# Minibinder variants against a Bacteriovoracales DOPA 4,5-dioxygenase family protein

The target is a DOPA 4,5-dioxygenase family protein from Bacteriovoracales, or possibly one domain of it.

Target sequence: MNITVLDYHVHLYYDENSIEFAKDLAHRCKEKFPIEIWHFHEKFVGPHPMWSVQLSVQTADFGRVFEWITLNHKHLIVFTHPNTGDDLLDHTDHAIWLGKSLDLNIDIFKKA

Starting binder sequence: QNLRGMSPERASELVTELDEVAEELKSSPDPDRRRLARLADIAAMYLDGFAPVPLPDDFDWAAFERGLRAFIRYARRVAQ

Co-folded model of the target and the binder:
Amino acid sequence: MNITVLDYHVHLYYDENSIEFAKDLAHRCKEKFPIEIWHFHEKFVGPHPMWSVQLSVQTADFGRVFEWITLNHKHLIVFTHPNTGDDLLDHTDHAIWLGKSLDLNIDIFKKA
Amino acid sequence: QNLRGMSPERASELVTELDEVAEELKSSPDPDRRRLARLADIAAMYLDGFAPVPLPDDFDWAAFERGLRAFIRYARRVAQ
């Protein structure tokens, strides 16, 4: 079966010391590309082991957006994955890390 | 995931308010207040697209938002 990529999710990870850089990076990215910036969390949500924000990126823009983020993320850890509809695979086999990788809490994707 | 009938900006505003009440109540010695904090966290997860099951196409987002605003008002009164 062919897997369809619906869009890409880019998660910027940060803490209380780096959240302002993450906000600046996300907004600078949105000035250049038509991404969506979701909520800047100051708690752990979903599978994420640090505070984070999700940037949603259309597949057509992903190459240019990811190139820009790769060159500008500085000290931030960035977790990127396609959205294929299979949350477990997207957060494991399909994961892309900048900086370093972290252990995600993937148990939330293992149903029943 | 995009929320139907709710913009990212509106959803973010509600998550912020839910996080504020949860933070205030989560360390209370009163178990009822800690339960309210957990409910606020759960509500925020739905707004962030981490619902454990898909929401139906006819999900009433207006009613959900009204319920959340009422919940937030109640939780803030309890926190005082």

All structures and binding effects described here are predicted by computation; none has been measured in a laboratory.

1. The mutation p.Ser12Gln is predicted to weaken binding relative to the parent, the best design so far, which here is the starting binder. Ser12, in the binder's first helix, lies against target His39 and hydrogen-bonds to it. The variant has no reliable bound pose, possibly because glutamine is too long for a spacing that suits serine's short hydroxyl side chain. The parent is kept.

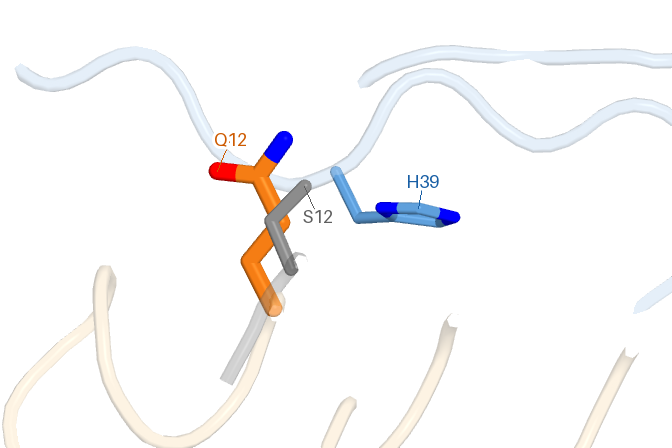
Close-up of p.Ser12Gln, with the old side chain in gray, the new one in orange and target His39 in blue. The close-ups each come from a single predicted structure, whose polar contacts are dashed; the description keeps to bonds found in a majority of the models.

2. Together, p.Gln1Phe, p.Asn2Val and p.Asp19Glu give a predicted loss and are dropped. In the parent's N-terminal loop, Gln1 has no consistent partner and Asn2 rests on target Trp38, while Asp19 in the first helix forms a salt bridge with target Lys43. Glutamate keeps the charge but extends its reach, which may disturb that pairing. The variant cannot be placed with confidence, and no single mutation can be blamed.

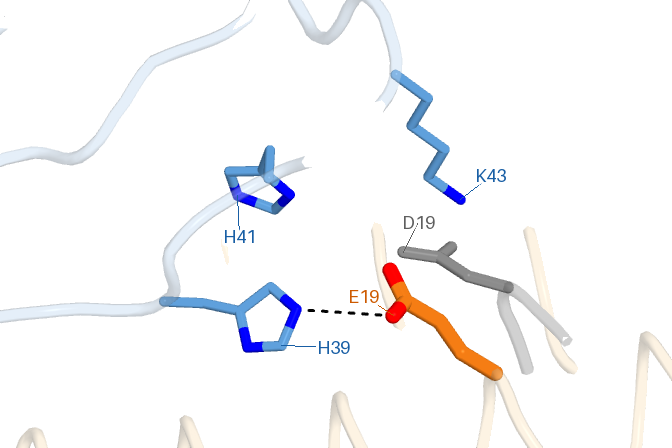
The site of p.Asp19Glu, with target His39, His41 and Lys43.

3. The variant carrying p.Phe50Met is predicted to bind more weakly, so Phe50 stays. This residue sits in the loop after the binder's second helix and lies against the target loop of Val45, Gly46 and Pro47. With methionine, the binding mode is uncertain. Hydrophobicity alone seems insufficient: a flat ring probably covers the glycine backbone and proline better than a flexible chain does.

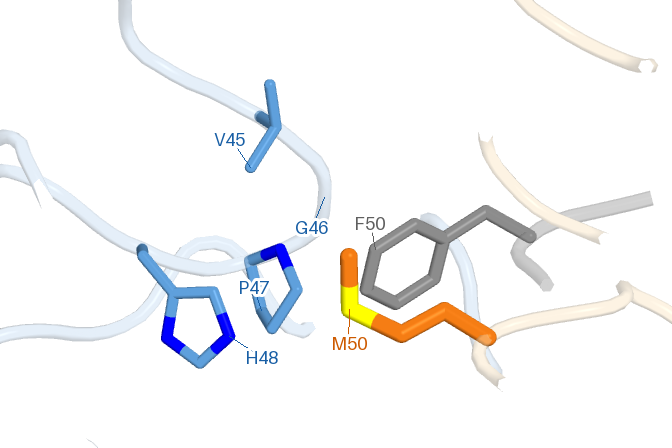
The mutation p.Phe50Met beside target Val45, Gly46, Pro47 and His48.

4. Pairing p.Asp19Tyr with p.Phe50Tyr is predicted to be damaging, and the parent stands. The first mutation removes the negative charge facing target Lys43, and the second adds a hydroxyl to the ring that covers target Val45, Gly46 and Pro47. No dependable complex emerges, and this variant alone cannot separate the two effects.

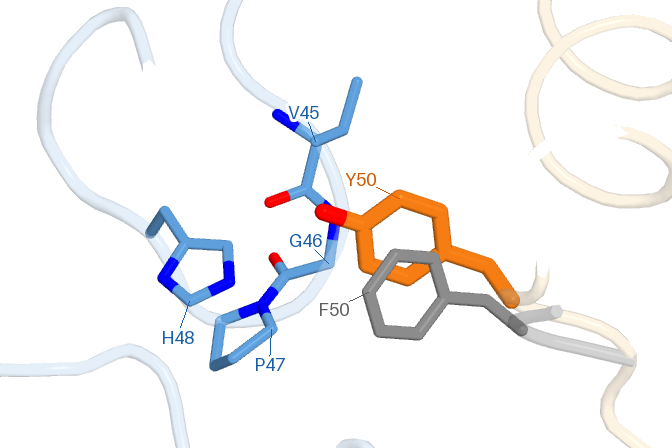
View of p.Phe50Tyr with target Val45, Gly46, Pro47 and His48, the variant superimposed on the parent's pose.

5. A predicted loss follows from p.Pro8Met with p.Asp19Lys, and neither is kept. Pro8, at the start of the binder's first helix, sits against target Trp38, a common pairing of proline with an aromatic face. Methionine gives up that compact ring, and lysine at position 19 would set a positive charge opposite target Lys43. Either could explain why the variant has no well-defined pose.

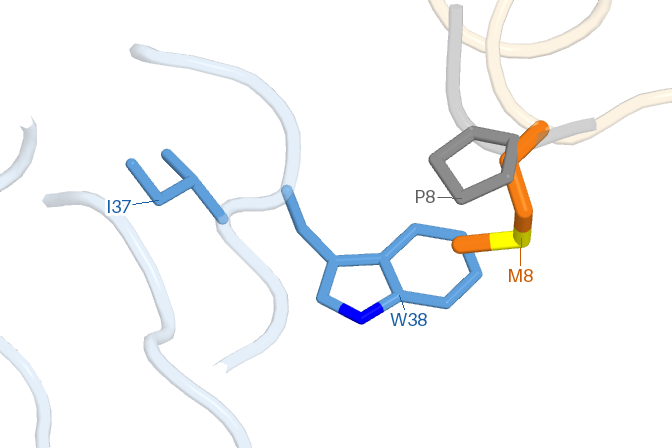
View of p.Pro8Met near target Ile37 and Trp38, with the variant overlaid on the parent's pose.

6. With p.Pro8Phe, p.Val15Thr and p.Asp19Gly, the binder is predicted to bind more weakly, and the parent is retained. These first-helix positions face target Trp38, His39 and Lys43, respectively. Phenylalanine adds bulk, threonine makes a nonpolar contact partly polar, and glycine removes the salt-bridging group and tends to loosen helices. All are plausible costs, but the variant's placement is too uncertain to distinguish them.

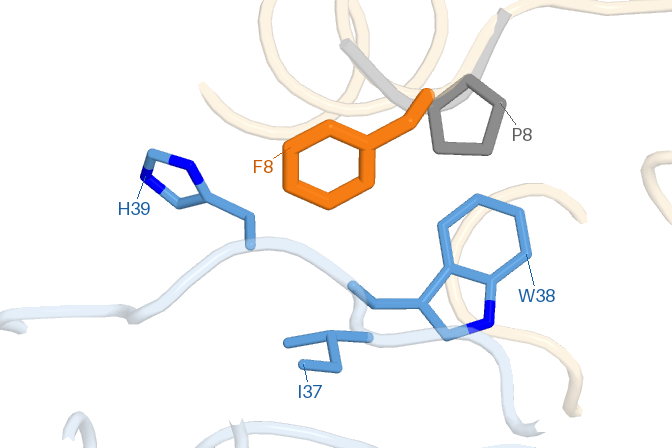
Close-up of p.Pro8Phe with target Ile37, Trp38 and His39.

7. On its own, p.Phe50Tyr gives a large predicted gain, and this variant becomes the parent. The ring still lies on target Gly46 and Pro47, although the Val45 contact drops away, and Tyr50 now hydrogen-bonds to target His48. The likely benefit is a polar anchor added to existing aromatic packing. Variant 4 differs from this one only by p.Asp19Tyr, which points to that mutation as the source of its predicted loss.

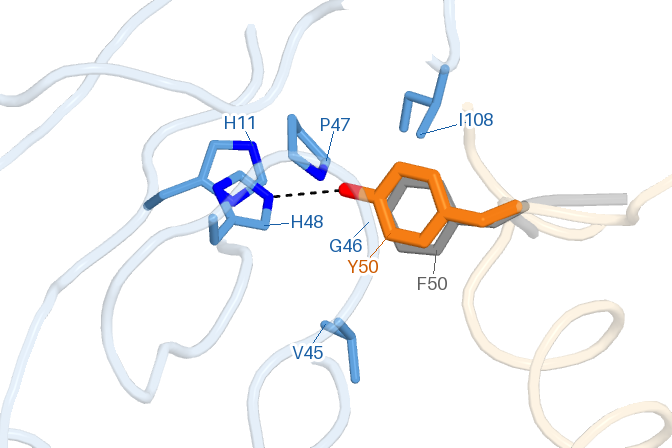
The mutation p.Phe50Tyr among target His11, Val45, Gly46, Pro47, His48 and Ile108.

8. Introducing p.Pro8Glu is predicted to be severely damaging, so Pro8 remains. In this parent it contacts both Glu36 and Trp38 of the target, whereas the variant has no convincing bound arrangement. Glutamate probably fits the tryptophan face less well than proline, and its charge may also be repelled by Glu36.

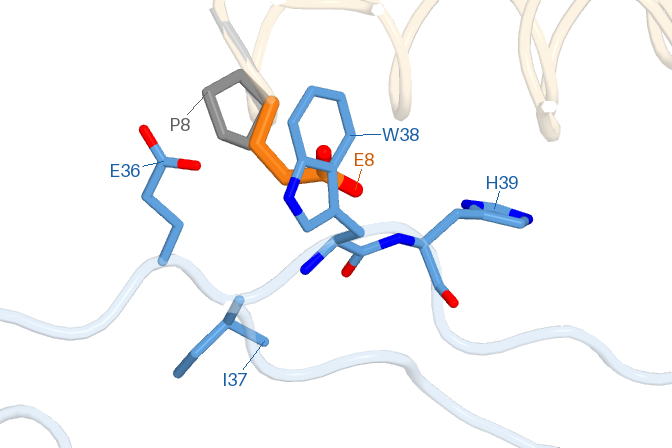
The site of p.Pro8Glu with target Glu36, Ile37, Trp38 and His39, the variant superimposed on the parent's pose.

9. The combination of p.Leu3Asn and p.Val15Ile is predicted to be tolerated, with binding about unchanged. In the binder's N-terminal loop, Asn3 reaches target Trp38, where Leu3 has no lasting contact. Ile15 rests on target His39 just as valine does. The added contact brings no evident net benefit, and the parent is not replaced.

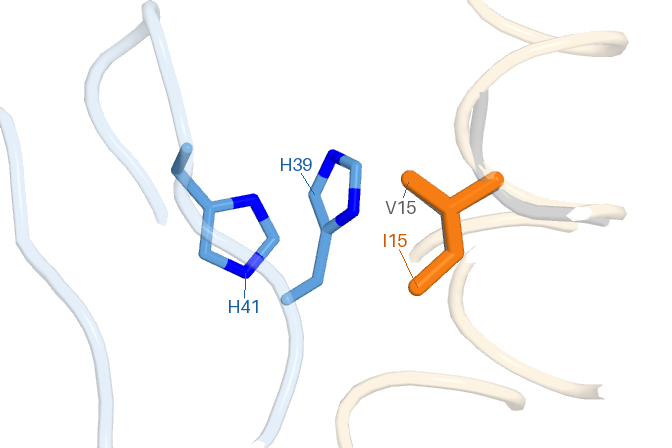
Close-up of p.Val15Ile with target His39 and His41.

10. The variant with p.Gln1Thr and p.Ser12Gln is predicted to bind far more weakly and is discarded. Binder Gln1 has no stable contact to lose, but Ser12 supplies the hydrogen bond to target His39. Although there is no trustworthy pose to inspect, p.Ser12Gln is the likelier cause, since it gives a predicted loss by itself in variant 1.

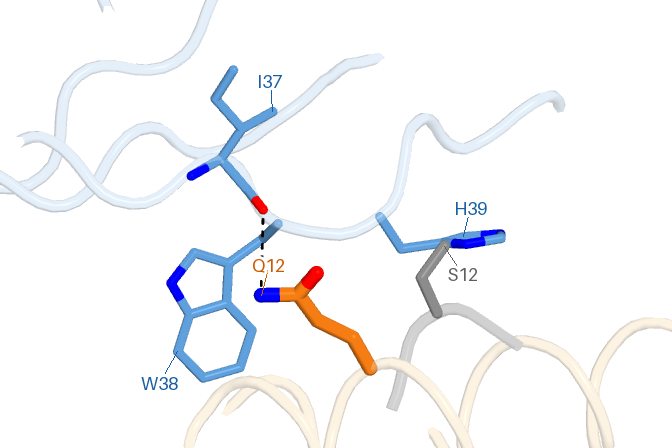
The mutation p.Ser12Gln beside target Ile37, Trp38 and His39.

11. A large predicted loss comes from p.Ser12Tyr, and serine is retained. Tyrosine also offers a hydroxyl, but at the far end of a bulky ring, and the binder no longer settles into a clear position. Taken with the glutamine results, this suggests that the first helix passes too close to target His39 to accept a large side chain here, even one able to hydrogen-bond.

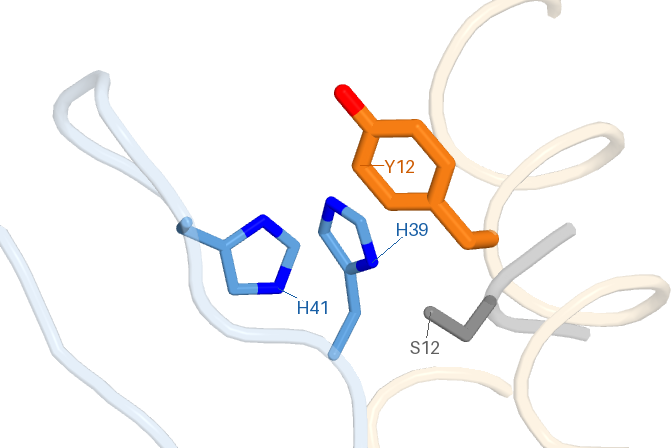
View of p.Ser12Tyr with target His39 and His41.

12. Combining p.Gln1Asn, p.Val15Ile and p.Ala51Pro is predicted to be advantageous, and all three enter the parent. Ile15, larger than valine by one carbon, touches target His41 as well as His39, and binder Asp48 gains a contact with target Val45. Loop positions 1 and 51 make no regular target contact before or after, though proline might stiffen the loop beside Tyr50. The credit cannot be assigned, particularly as p.Val15Ile also appears in the neutral variant 9.

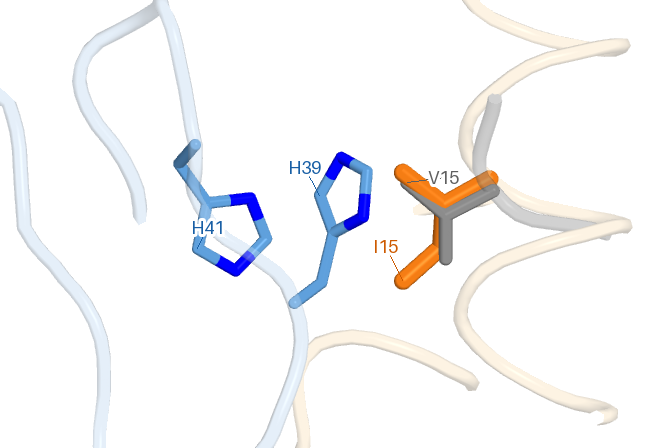
The site of p.Val15Ile, with target His39 and His41.

13. The set p.Asp19Glu, p.Tyr50His and p.Pro56Asp is predicted to weaken binding greatly and is not adopted. The parent's Tyr50 nestles against target Val45, Gly46, Pro47, His48 and Phe109, and histidine may be too short to fill that site and keep the hydrogen bond to His48. Glu19 lengthens the partner of target Lys43, while binder Pro56 is a loop residue with no persistent target contact. The variant's pose is unresolved, as is each mutation's share of the loss.

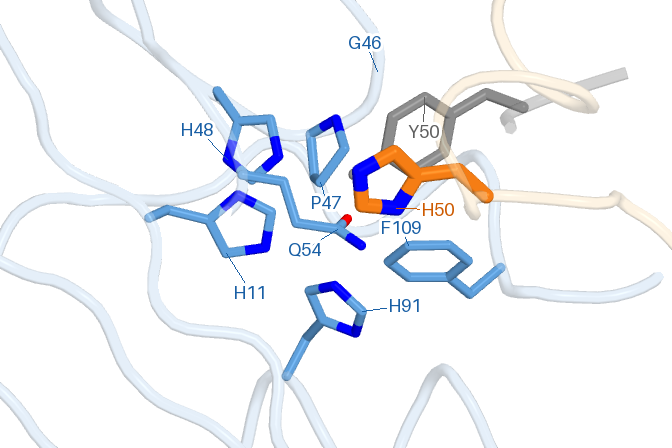
Close-up of p.Tyr50His among target residues including Gly46, Pro47, His48 and Phe109.

14. Together, p.Ile15Phe and p.Tyr50Glu are predicted to be strongly damaging, leaving the parent in place. Phe15 still meets target His39 and His41, but Glu50 only grazes target Pro47, His48, His91 and Phe109, without the hydrogen bond. The binder shifts: in its second helix, Asp41 gains a salt bridge with target Lys43, and Asp48 loses target Val45 while gaining a hydrogen bond to His41. These polar contacts apparently cannot offset the missing tyrosine, the extra bulk at position 15, or both.

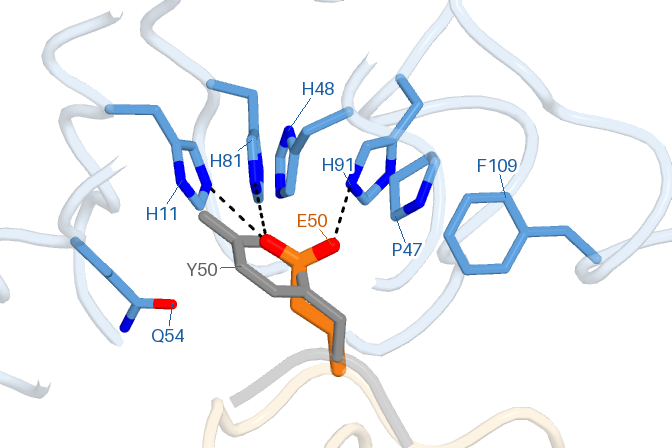
View of p.Tyr50Glu with target residues including Pro47, His48, His91 and Phe109, the parent overlaid on the variant's pose.

15. With p.Ile15Ala, p.Thr16Asn and p.Asp19Tyr, all in the first helix, the predicted loss is large and the variant is dropped. Alanine would offer less surface to target His39 and His41, and tyrosine cannot form the salt bridge with target Lys43. Binder Thr16 only brushes His39. No reliable complex is obtained, but the result agrees with the cost of p.Asp19Tyr inferred from variants 4 and 7.

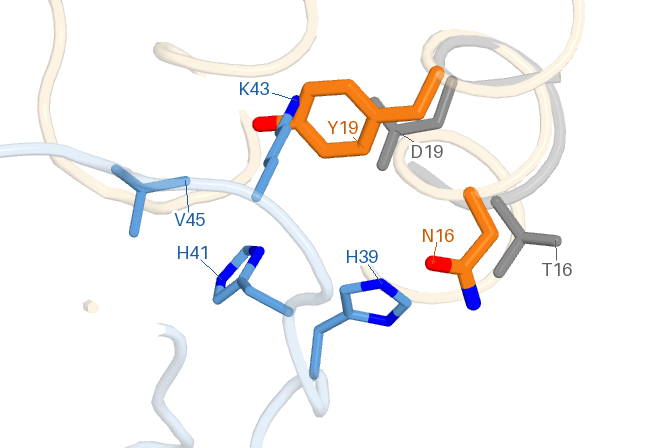
The mutations p.Asp19Tyr and p.Thr16Asn with target His39, His41, Lys43 and Val45, the variant superimposed on the parent's pose.

16. The variant carrying p.Leu3Asn and p.Asp48Ser is predicted to bind more tightly and becomes the parent. Binder Leu3 has a marginal contact with target Asn83, and Asn3 has no consistent partner. In the second helix, Asp48 lies against target His41 and Val45, which the smaller, uncharged Ser48 hardly reaches. These reduced contacts do not explain the gain, and neither mutation is tested alone.

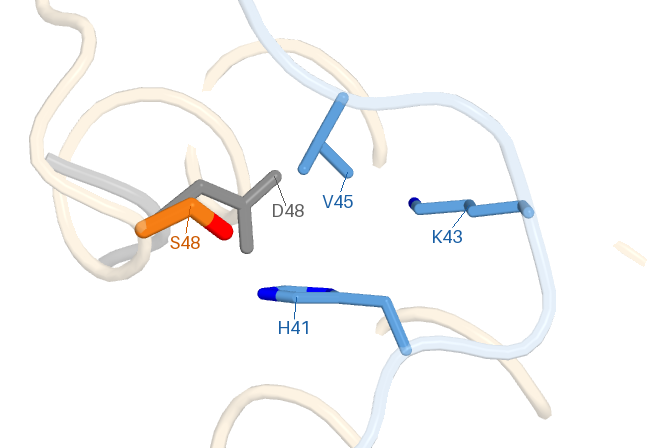
Close-up of p.Asp48Ser with target His41, Lys43 and Val45.

17. Much weaker binding is predicted for p.Asn1Gln, p.Glu9Ala and p.Tyr50Glu together, so none is kept. Binder Asn1 only skims target Asp87, and Glu9 in the first helix has no stable target contact. Tyr50, by contrast, covers the target loop from Val45 to His48 and hydrogen-bonds to His48. The variant cannot be positioned reliably, and exchanging that ring for a carboxylate, as in variant 14, is the most plausible cause.

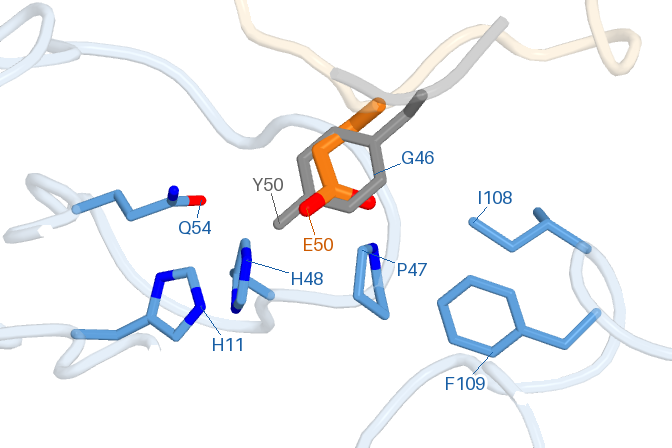
The site of p.Tyr50Glu among target residues including Gly46, Pro47, His48 and Phe109.

18. The pair p.Ala44Asn and p.Val53Ala is predicted to be roughly neutral, and the parent is kept. Position 44, in the binder's second helix, makes only glancing contact with target Lys43 as either alanine or asparagine. Loop position 53 has no sustained target contact with either side chain. Both appear peripheral to the interface.

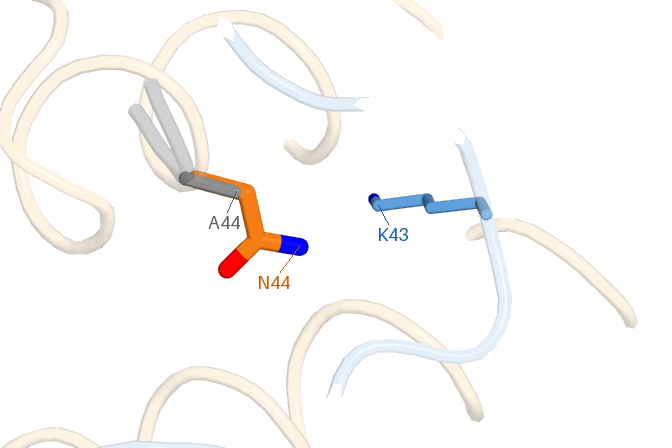
View of p.Ala44Asn beside target Lys43.

The best design overall is variant 16, which carries p.Gln1Asn, p.Leu3Asn, p.Val15Ile, p.Asp48Ser, p.Phe50Tyr and p.Ala51Pro. It is predicted to bind far more tightly than the starting binder, and its interface is modelled with confidence.

Final binder sequence: NNNRGMSPERASELITELDEVAEELKSSPDPDRRRLARLADIAAMYLSGYPPVPLPDDFDWAAFERGLRAFIRYARRVAQ

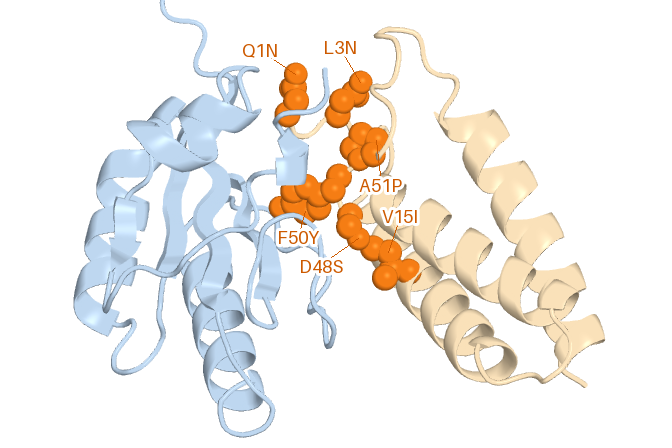
The whole final complex, with the target in pale blue, the binder in pale orange and the side chains that differ from the start as orange spheres.

Against this target, the predictions favor tyrosine at binder position 50, where it lies along target Val45, Gly46, Pro47 and His48 and hydrogen-bonds to His48. It is the only mutation with a predicted gain in isolation. Phenylalanine does much less well, and every variant with methionine, histidine or glutamate there shows a predicted loss.

They also favor a first helix whose side chains match the target stretch from Glu36 to Lys43. Binder Pro8 rests on target Glu36 and Trp38, with binder Ala11 and the loop residue Arg4 also against Trp38. Arg4 additionally hydrogen-bonds to target Gln54, though neither it nor Ala11 is tested by mutation. Position 12 suits a small hydrogen-bonding serine next to target His39. Position 15 suits a branched hydrophobic residue, isoleucine in the best design, against target His39 and His41. Position 19 suits aspartate, paired with target Lys43.

The predictions argue against large side chains at position 12, glutamate at position 8 and tyrosine at position 19. Other replacements of Pro8 or Asp19, even the conservative p.Asp19Glu, also warrant caution, although their predicted losses all come in combination with other mutations.